Q: A glutamate sits beside a second one in a loop of the target, UPF0235 protein Ferp_1433 from Ferroglobus, and a nanobody is modelled against that loop and the neighbouring strands.

The target is: MGDWLEEVEEGVIITVHVTPSSKKNEIAGYDPWKKALSVKVKAPPVEGKANRELEKFLKEYFGKNVKLVSGEKSRVKKVLIVGCSREEVEKHVG

The starting nanobody is: EVQLQASGGGFVQPGGSLRLSCAASGATDDVIIYGWFRQAPGKEREFVSAIVKSYPDSHYYADSVKGRFTISRDNSKNTVYLQMNSLRAEDTATYYCAWLALLPSGSTYRYWGQGTQVTVSS

Predicted structure:
């Protein structure tokens, strides 16, 4: 539902759970147990690499600037999608 | 409790420059985004610029100010700046600094400063 998104003045903050060292970058769907969007990234869980790959992938996916705002060292992260509405984000994820 | 103080507003001619400052008192450990907003009389408040705290090189601007305004931050002073160059009449507004915090619950809360008036007129 909407518990993984929060609309703010700068855009939308989403909660993601990141699985690093995957074969490809992909949105694996909403995880109701974690209340987060499951995201796989191909970068290893070495500090900074997975985070940069996540931001790069989500920028490509949403077509908007994306930046990590919390959870630098956690698999559960919050990212800002700049200048985006809740509706736009929800349409991409279904 | 965080208290924000914006300053540096004033009267300036078109094409001129001003630098706004936003200083914080209190604990700011939970802040994740530093922001500037503005509101002209009779208009809705609009986003101007932001920095993500964890990525100080991640600067965002509204299209209307891009290339003319620069946001920056001095972490040692707990202060955020907005350098406004090539000012135009349409930049006339009350400018607010507003910082977004992430609460332990996972929700956000925005601290708002007092506004500072910027007037661009010949």
């Amino acid at each position: 539902m909407g518990d993984w998104l929060e609309e703010v003045e700068e855009g939308v903050i989403i909660t993601v759970h990141v699985t690093p060292s995957s074969k490809k970058n992909e949105i694996a769907g909403y995880d109701p147990w974690k209340k987060a969007l499951s995201v796989k990234v191909k970068a290893p869980p070495v500090e900074g690499k997975a985070n940069r790959e996540l931001e790069k992938f989500l920028k490509e996916y949403f077509g908007k600037n994306v930046k990590l705002v919390s959870g630098e060292k956690s698999r559960v992260k919050k990212v800002l999608i700049v200048g985006c509405s809740r509706e736009e984000v929800e349409k991409h994820v279904g | 409790e965080v208290q924000l103080q914006a300053s540096g507003g004033g009267f300036v001619q078109p094409g001129g420059s001003l630098r706004l400052s936003c200083a914080a008192s209190g604990a700011t450990d939970d802040v994740i985004i530093y922001g500037w907003f503005r509101q002209a009389p009779g208009k809705e408040r609009e986003f101007v610029s932001a920095i993500v705290k964890s990525y100080p090189d991640s600067h965002y601007y509204a299209d209307s100010v891009k290339g003319r305004f620069t946001i920056s931050r001095d972490n040692s002073k707990n202060t955020v700046y907005l350098q406004m160059n090539s000012l135009r009449a349409e930049d006339t507004a009350t400018y607010y600094c507003a910082w977004l915090a992430l609460l332990p619950s996972g929700s956000t809360y925005r601290y708002w400063g007092q506004g500072t008036q910027v007037t661009v007129s010949s």

How does it sit?

A: That glutamate, target E9, forms a salt bridge with binder R45, and its neighbour E10 forms one with binder R110. CDR3 also reaches target E6, V8 and K78, while CDR1 and CDR2 lie against the strand carrying K67, L68 and V69. Numbering is sequential along each chain, with no antibody scheme. All structures and binding changes here are computed by a model, and none is measured. Each step edits the binder and is compared with the baseline, the best design so far.

Q: Assume S58L is introduced in CDR2. Is binding predicted to drop?

A: Yes, it is predicted to drop. S58 hydrogen-bonds to target K67 and packs against it. Leucine touches K67 and N65, and binder Y55 gains contact with K67, but the hydrogen bond goes. That trade appears unfavourable in this setting, so serine stays.

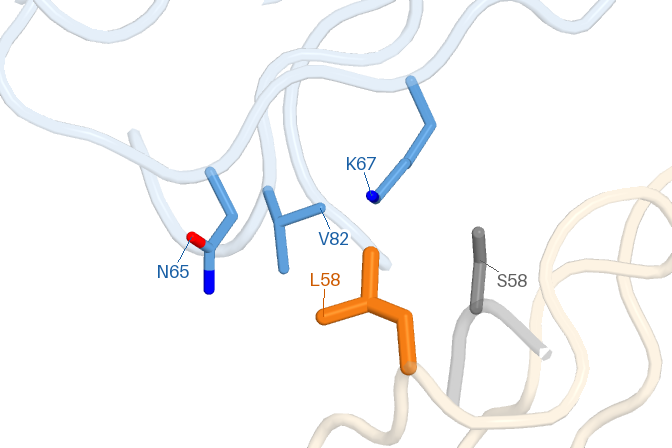
S58L near target N65, K67 and V82, with the old side chain gray, the new one orange and target residues blue. Dashes in these pictures mark polar contacts in a single prediction; the text counts only contacts that most of the models share.

Q: Does R110M, in CDR3, favour binding or disfavour it?

A: The prediction strongly disfavours it. R110 lies against target E9 and pairs its charge with E10. Methionine is long but neutral, and the variant has no reliable modelled placement. The acidic loop probably needs that positive partner.

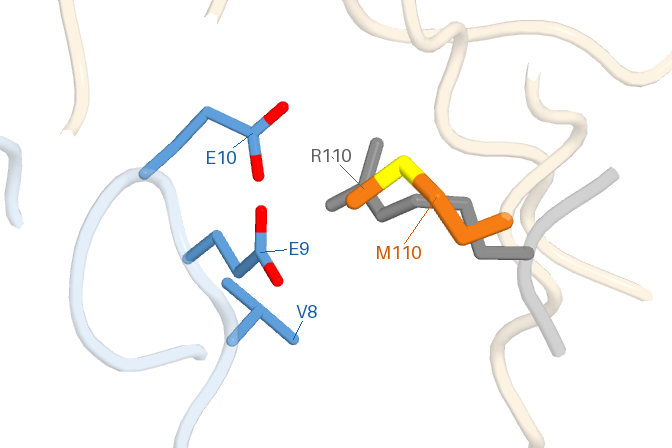
R110M with target V8, E9 and E10.

Q: Does the L100F variant show enhanced predicted affinity over the baseline?

A: No, greatly diminished. L100, in CDR3, makes a hydrophobic contact with target V8. With phenylalanine, the model cannot settle on a binding arrangement. A rigid ring may fit this spot poorly, although there are no new contacts to confirm that.

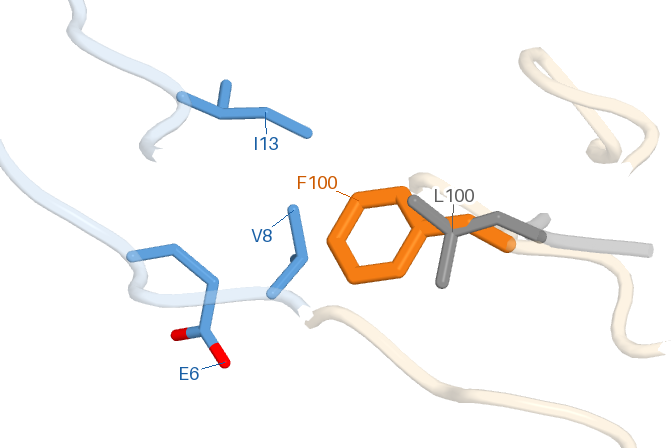
L100F with target E6, V8 and I13.

Q: Is binding impaired by S58Y?

A: No, it is predicted to be preserved. Tyrosine gives up the hydrogen bond to target K67 but still rests against that residue. A ring alongside the lysine's carbon chain may compensate, which suggests the bond is replaceable. With no clear gain, the baseline stands.

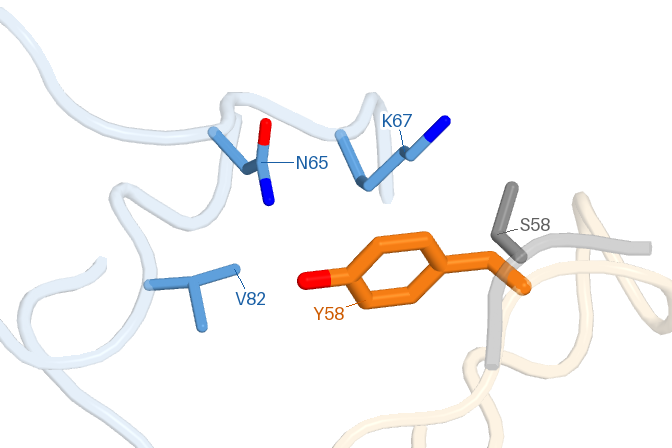
S58Y with target N65, K67 and V82.

Q: Suppose G106D goes into CDR3. Is binding predicted to fall?

A: Yes, sharply. G106 hydrogen-bonds to target K78 through its backbone. Aspartate might seem a natural partner for lysine, yet no trustworthy pose emerges. The loop may depend on glycine's small size or its freedom to adopt unusual backbone angles.

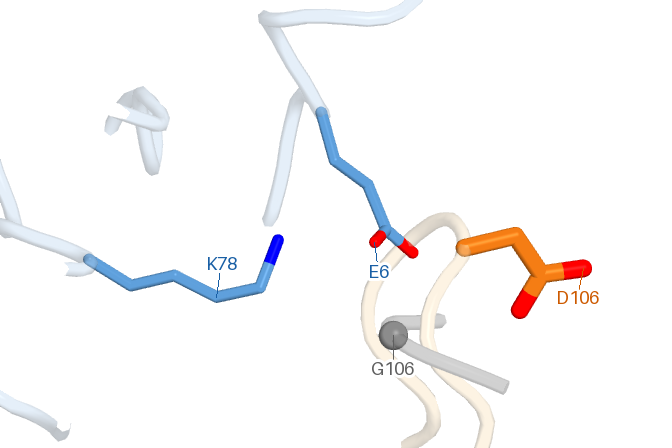
G106D laid onto the earlier design's pose, with target E6 and K78.

Q: Does the model favour S54Y, in CDR2, or disfavour it?

A: Neither, it seems. S54 only grazes target V69. Tyrosine packs against it, and neighbouring binder Y55 picks up target E55. The added contact brings no clear predicted benefit, and the edit is left out.

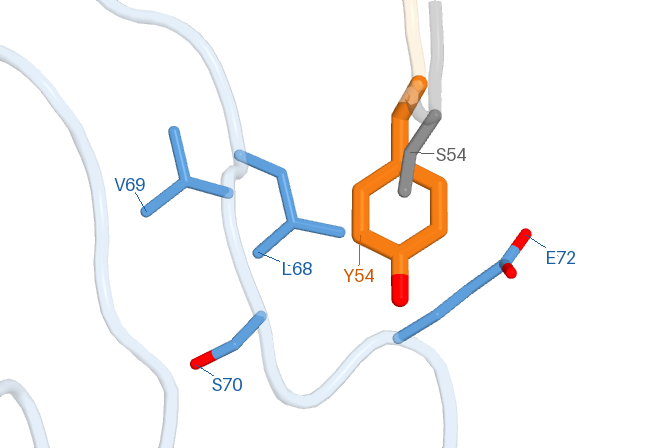
S54Y with target L68, V69, S70 and E72.

Q: Is R110S predicted to have higher affinity than the baseline?

A: No, lower. Arginine's packing on target E9 and its salt bridge to E10 both vanish, and serine finds no lasting contact. Methionine offers length and serine polarity, but neither offers the charge that seems to matter here.

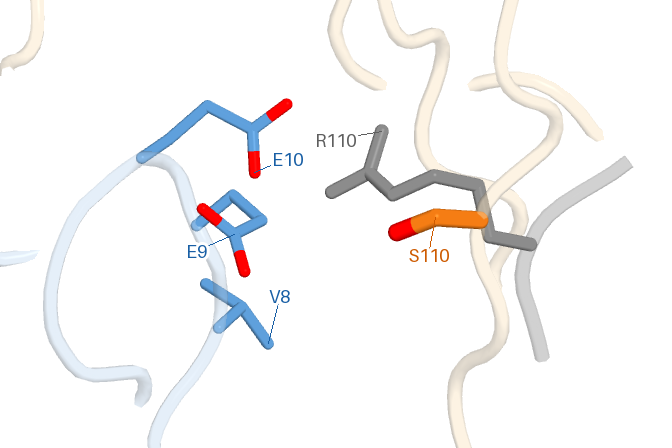
R110S with target V8, E9 and E10.

Q: Is predicted binding impaired by L100I?

A: Yes, impaired. Isoleucine touches target V8 just as leucine does, so the contacts don't explain the loss. It branches closer to the backbone, which could alter the fit or the shape of CDR3. Leucine stays.

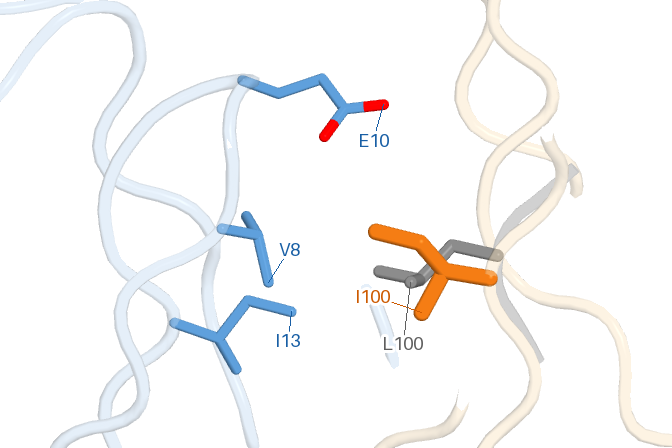
L100I with target V8, E10 and I13.

Q: Assume S107A is introduced in CDR3. Is binding expected to drop?

A: Yes, a large drop is predicted. S107 merely brushes target E6, yet with alanine the docking becomes uncertain. So faint a contact hardly accounts for that. Perhaps a polar side chain supports the loop between G106 and T108, which hydrogen-bond to target K78 and E6 respectively.

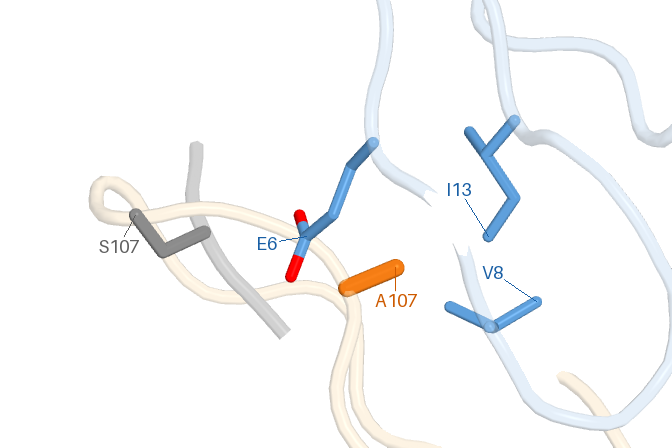
S107A laid onto the earlier design's pose, with target E6, V8 and I13.

Q: Does L102F, also in CDR3, favour binding or disfavour it?

A: It favours it, by the prediction. L102 rests against target K78. Phenylalanine keeps that contact and extends to V69 and S70. Its broad face plausibly covers the valine and the lysine's nonpolar stem together. L102F enters the baseline.

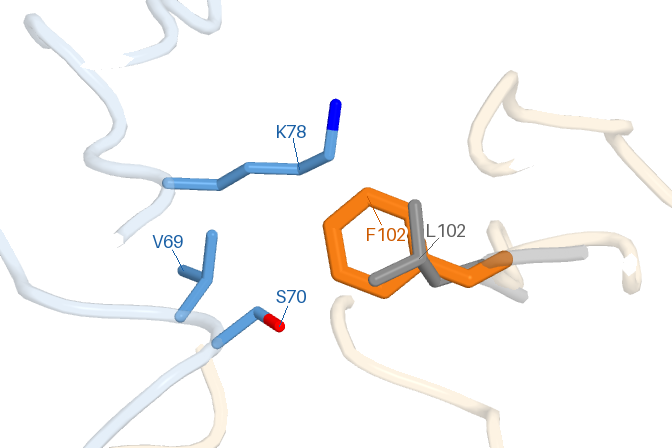
L102F with target V69, S70 and K78.

Q: Does adding Y109K enhance predicted affinity over this baseline?

A: No, it is comparable. Neither tyrosine nor lysine holds a contact with the target from this CDR3 position. Elsewhere, binder Y55 gains a hydrogen bond to the backbone of target L68, without clear benefit. A positive charge seems to add little when it has no partner, and Y109 remains.

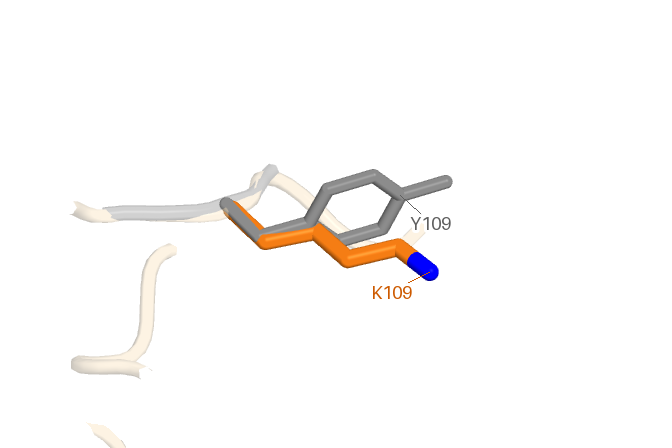
Y109K, with no target residue close enough to be drawn.

Q: Is binding impaired by P56D, in CDR2?

A: Not at all; it is predicted to be enhanced. Proline has no persistent target contact, whereas aspartate forms a salt bridge with K67. Binder S54 also gains a hydrogen bond to the backbone of target L68, and Y55 packs against target R52. The charge pair may help, as may freeing the loop from proline's constraint. The baseline now carries L102F and P56D.

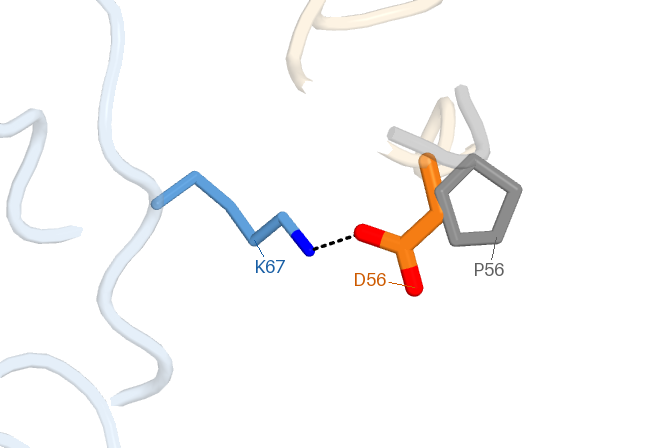
P56D with target K67.

Q: Suppose S107N is added. Is binding predicted to drop?

A: No, it is predicted to stay level. Asparagine skims target E6 as serine does. Its tolerance, set against the result for alanine, fits the idea that this position needs hydrogen-bonding ability. Serine is retained.

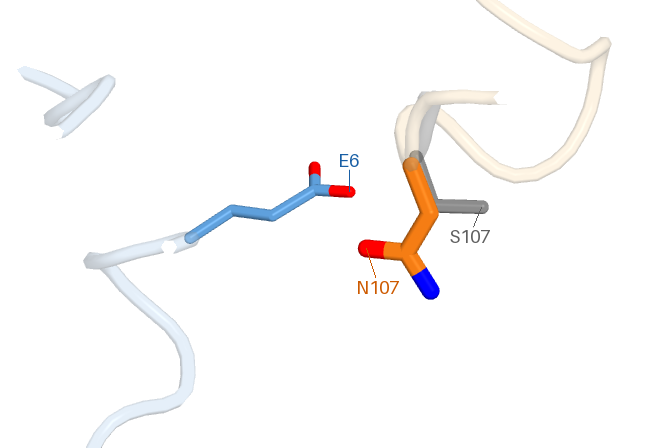
S107N with target E6.

Q: On the present baseline, does R110S favour binding or disfavour it?

A: It strongly disfavours it in the model. The contacts with target E9 and E10 disappear again, and binder T108 also loses its backbone hydrogen bond to E6. Binder Y60 gains contact with target N65, which does not make up the loss. R110 may help hold the neighbouring stretch of CDR3 in place, and it stays.

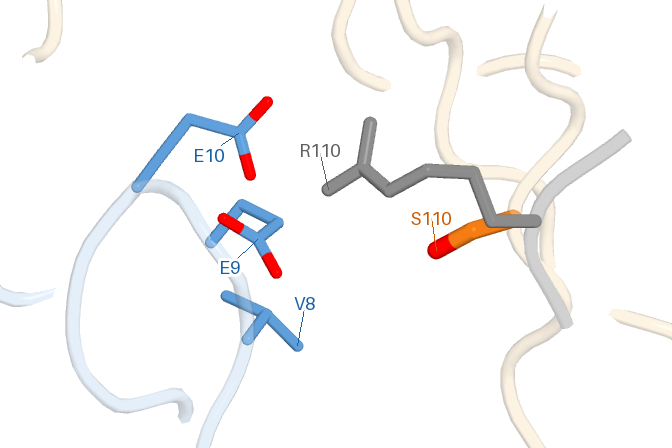
R110S with target V8, E9 and E10.

Q: Does S58L show enhanced predicted affinity over the present baseline?

A: Yes, enhanced. Leucine gives up serine's hydrogen bond to target K67 and packs against K67 and V82. Binder F47 regains contact with target E10, while D56 loses its salt bridge to K67. In the starting design, the same edit reaches N65 instead of V82 and is predicted to weaken binding. The intervening edits may position CDR2 so that leucine finds a hydrophobic partner. S58L joins the baseline.

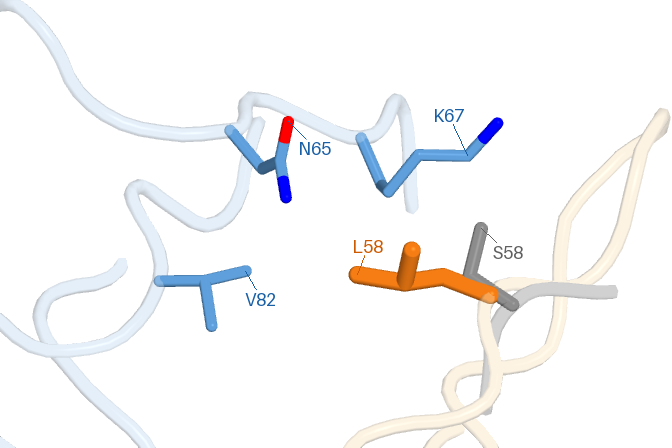
S58L with target N65, K67 and V82.

Q: Is predicted binding impaired by L100V?

A: Yes, severely. Leucine packs against target V8, but with the shorter valine the model finds no convincing arrangement. Larger, equal-sized and smaller hydrophobic replacements all fare worse, suggesting that leucine's particular shape matters. The edit is dropped.

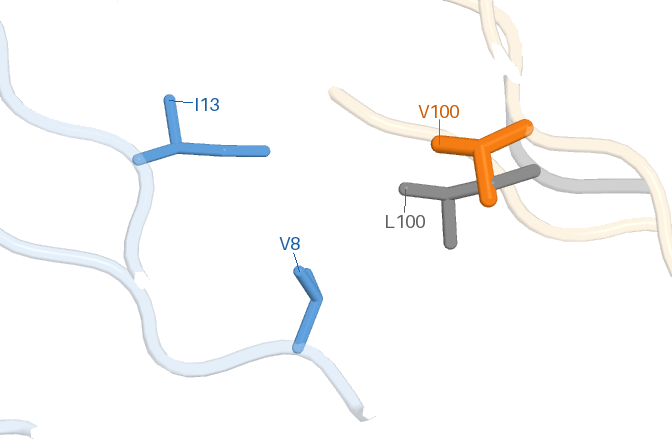
L100V with target V8 and I13.

Q: Which design comes out best overall?

A: The one combining P56D, S58L and L102F. It is predicted to bind far better than the start, with a confidently modelled interface.

Its sequence is: EVQLQASGGGFVQPGGSLRLSCAASGATDDVIIYGWFRQAPGKEREFVSAIVKSYDDLHYYADSVKGRFTISRDNSKNTVYLQMNSLRAEDTATYYCAWLAFLPSGSTYRYWGQGTQVTVSS

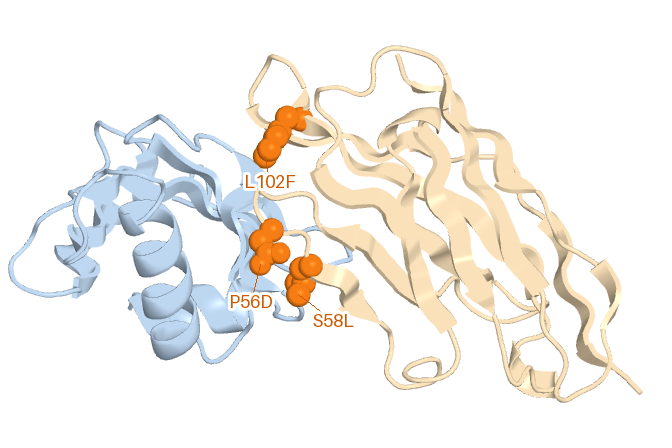
The whole final complex, with the target pale blue, the binder pale orange and the side chains that differ from the start as orange spheres.

Q: What does this target want from a binder?

A: Around the target's acidic loop, the predictions favour arginine at binder position 110 to pair with E10, and leucine at 100 against V8. They favour glycine at 106, whose backbone bonds to target K78, and a small polar residue at 107. Binder T108 hydrogen-bonds to target E6, and I33, F37 and F47 pack around E9 and E10, though no step tests them.

Along the strands, the predictions favour phenylalanine at 102, spanning target V69, S70 and K78, and aspartate at 56. In the final design, D56 meets target K67 through a backbone hydrogen bond, so its value may go beyond charge. With those edits present, leucine at 58 is favoured against target K67 and V82. Nearby, binder S54 bonds to the backbone of L68, and Y55 reaches the helix at R52 and E55.

The predictions argue against neutral replacements for R110, other hydrophobic shapes at 100, aspartate at 106 and alanine at 107. Extra bulk at 54 or charge at 109 brings no clear gain, and the best choice at 58 depends on the rest of the binder.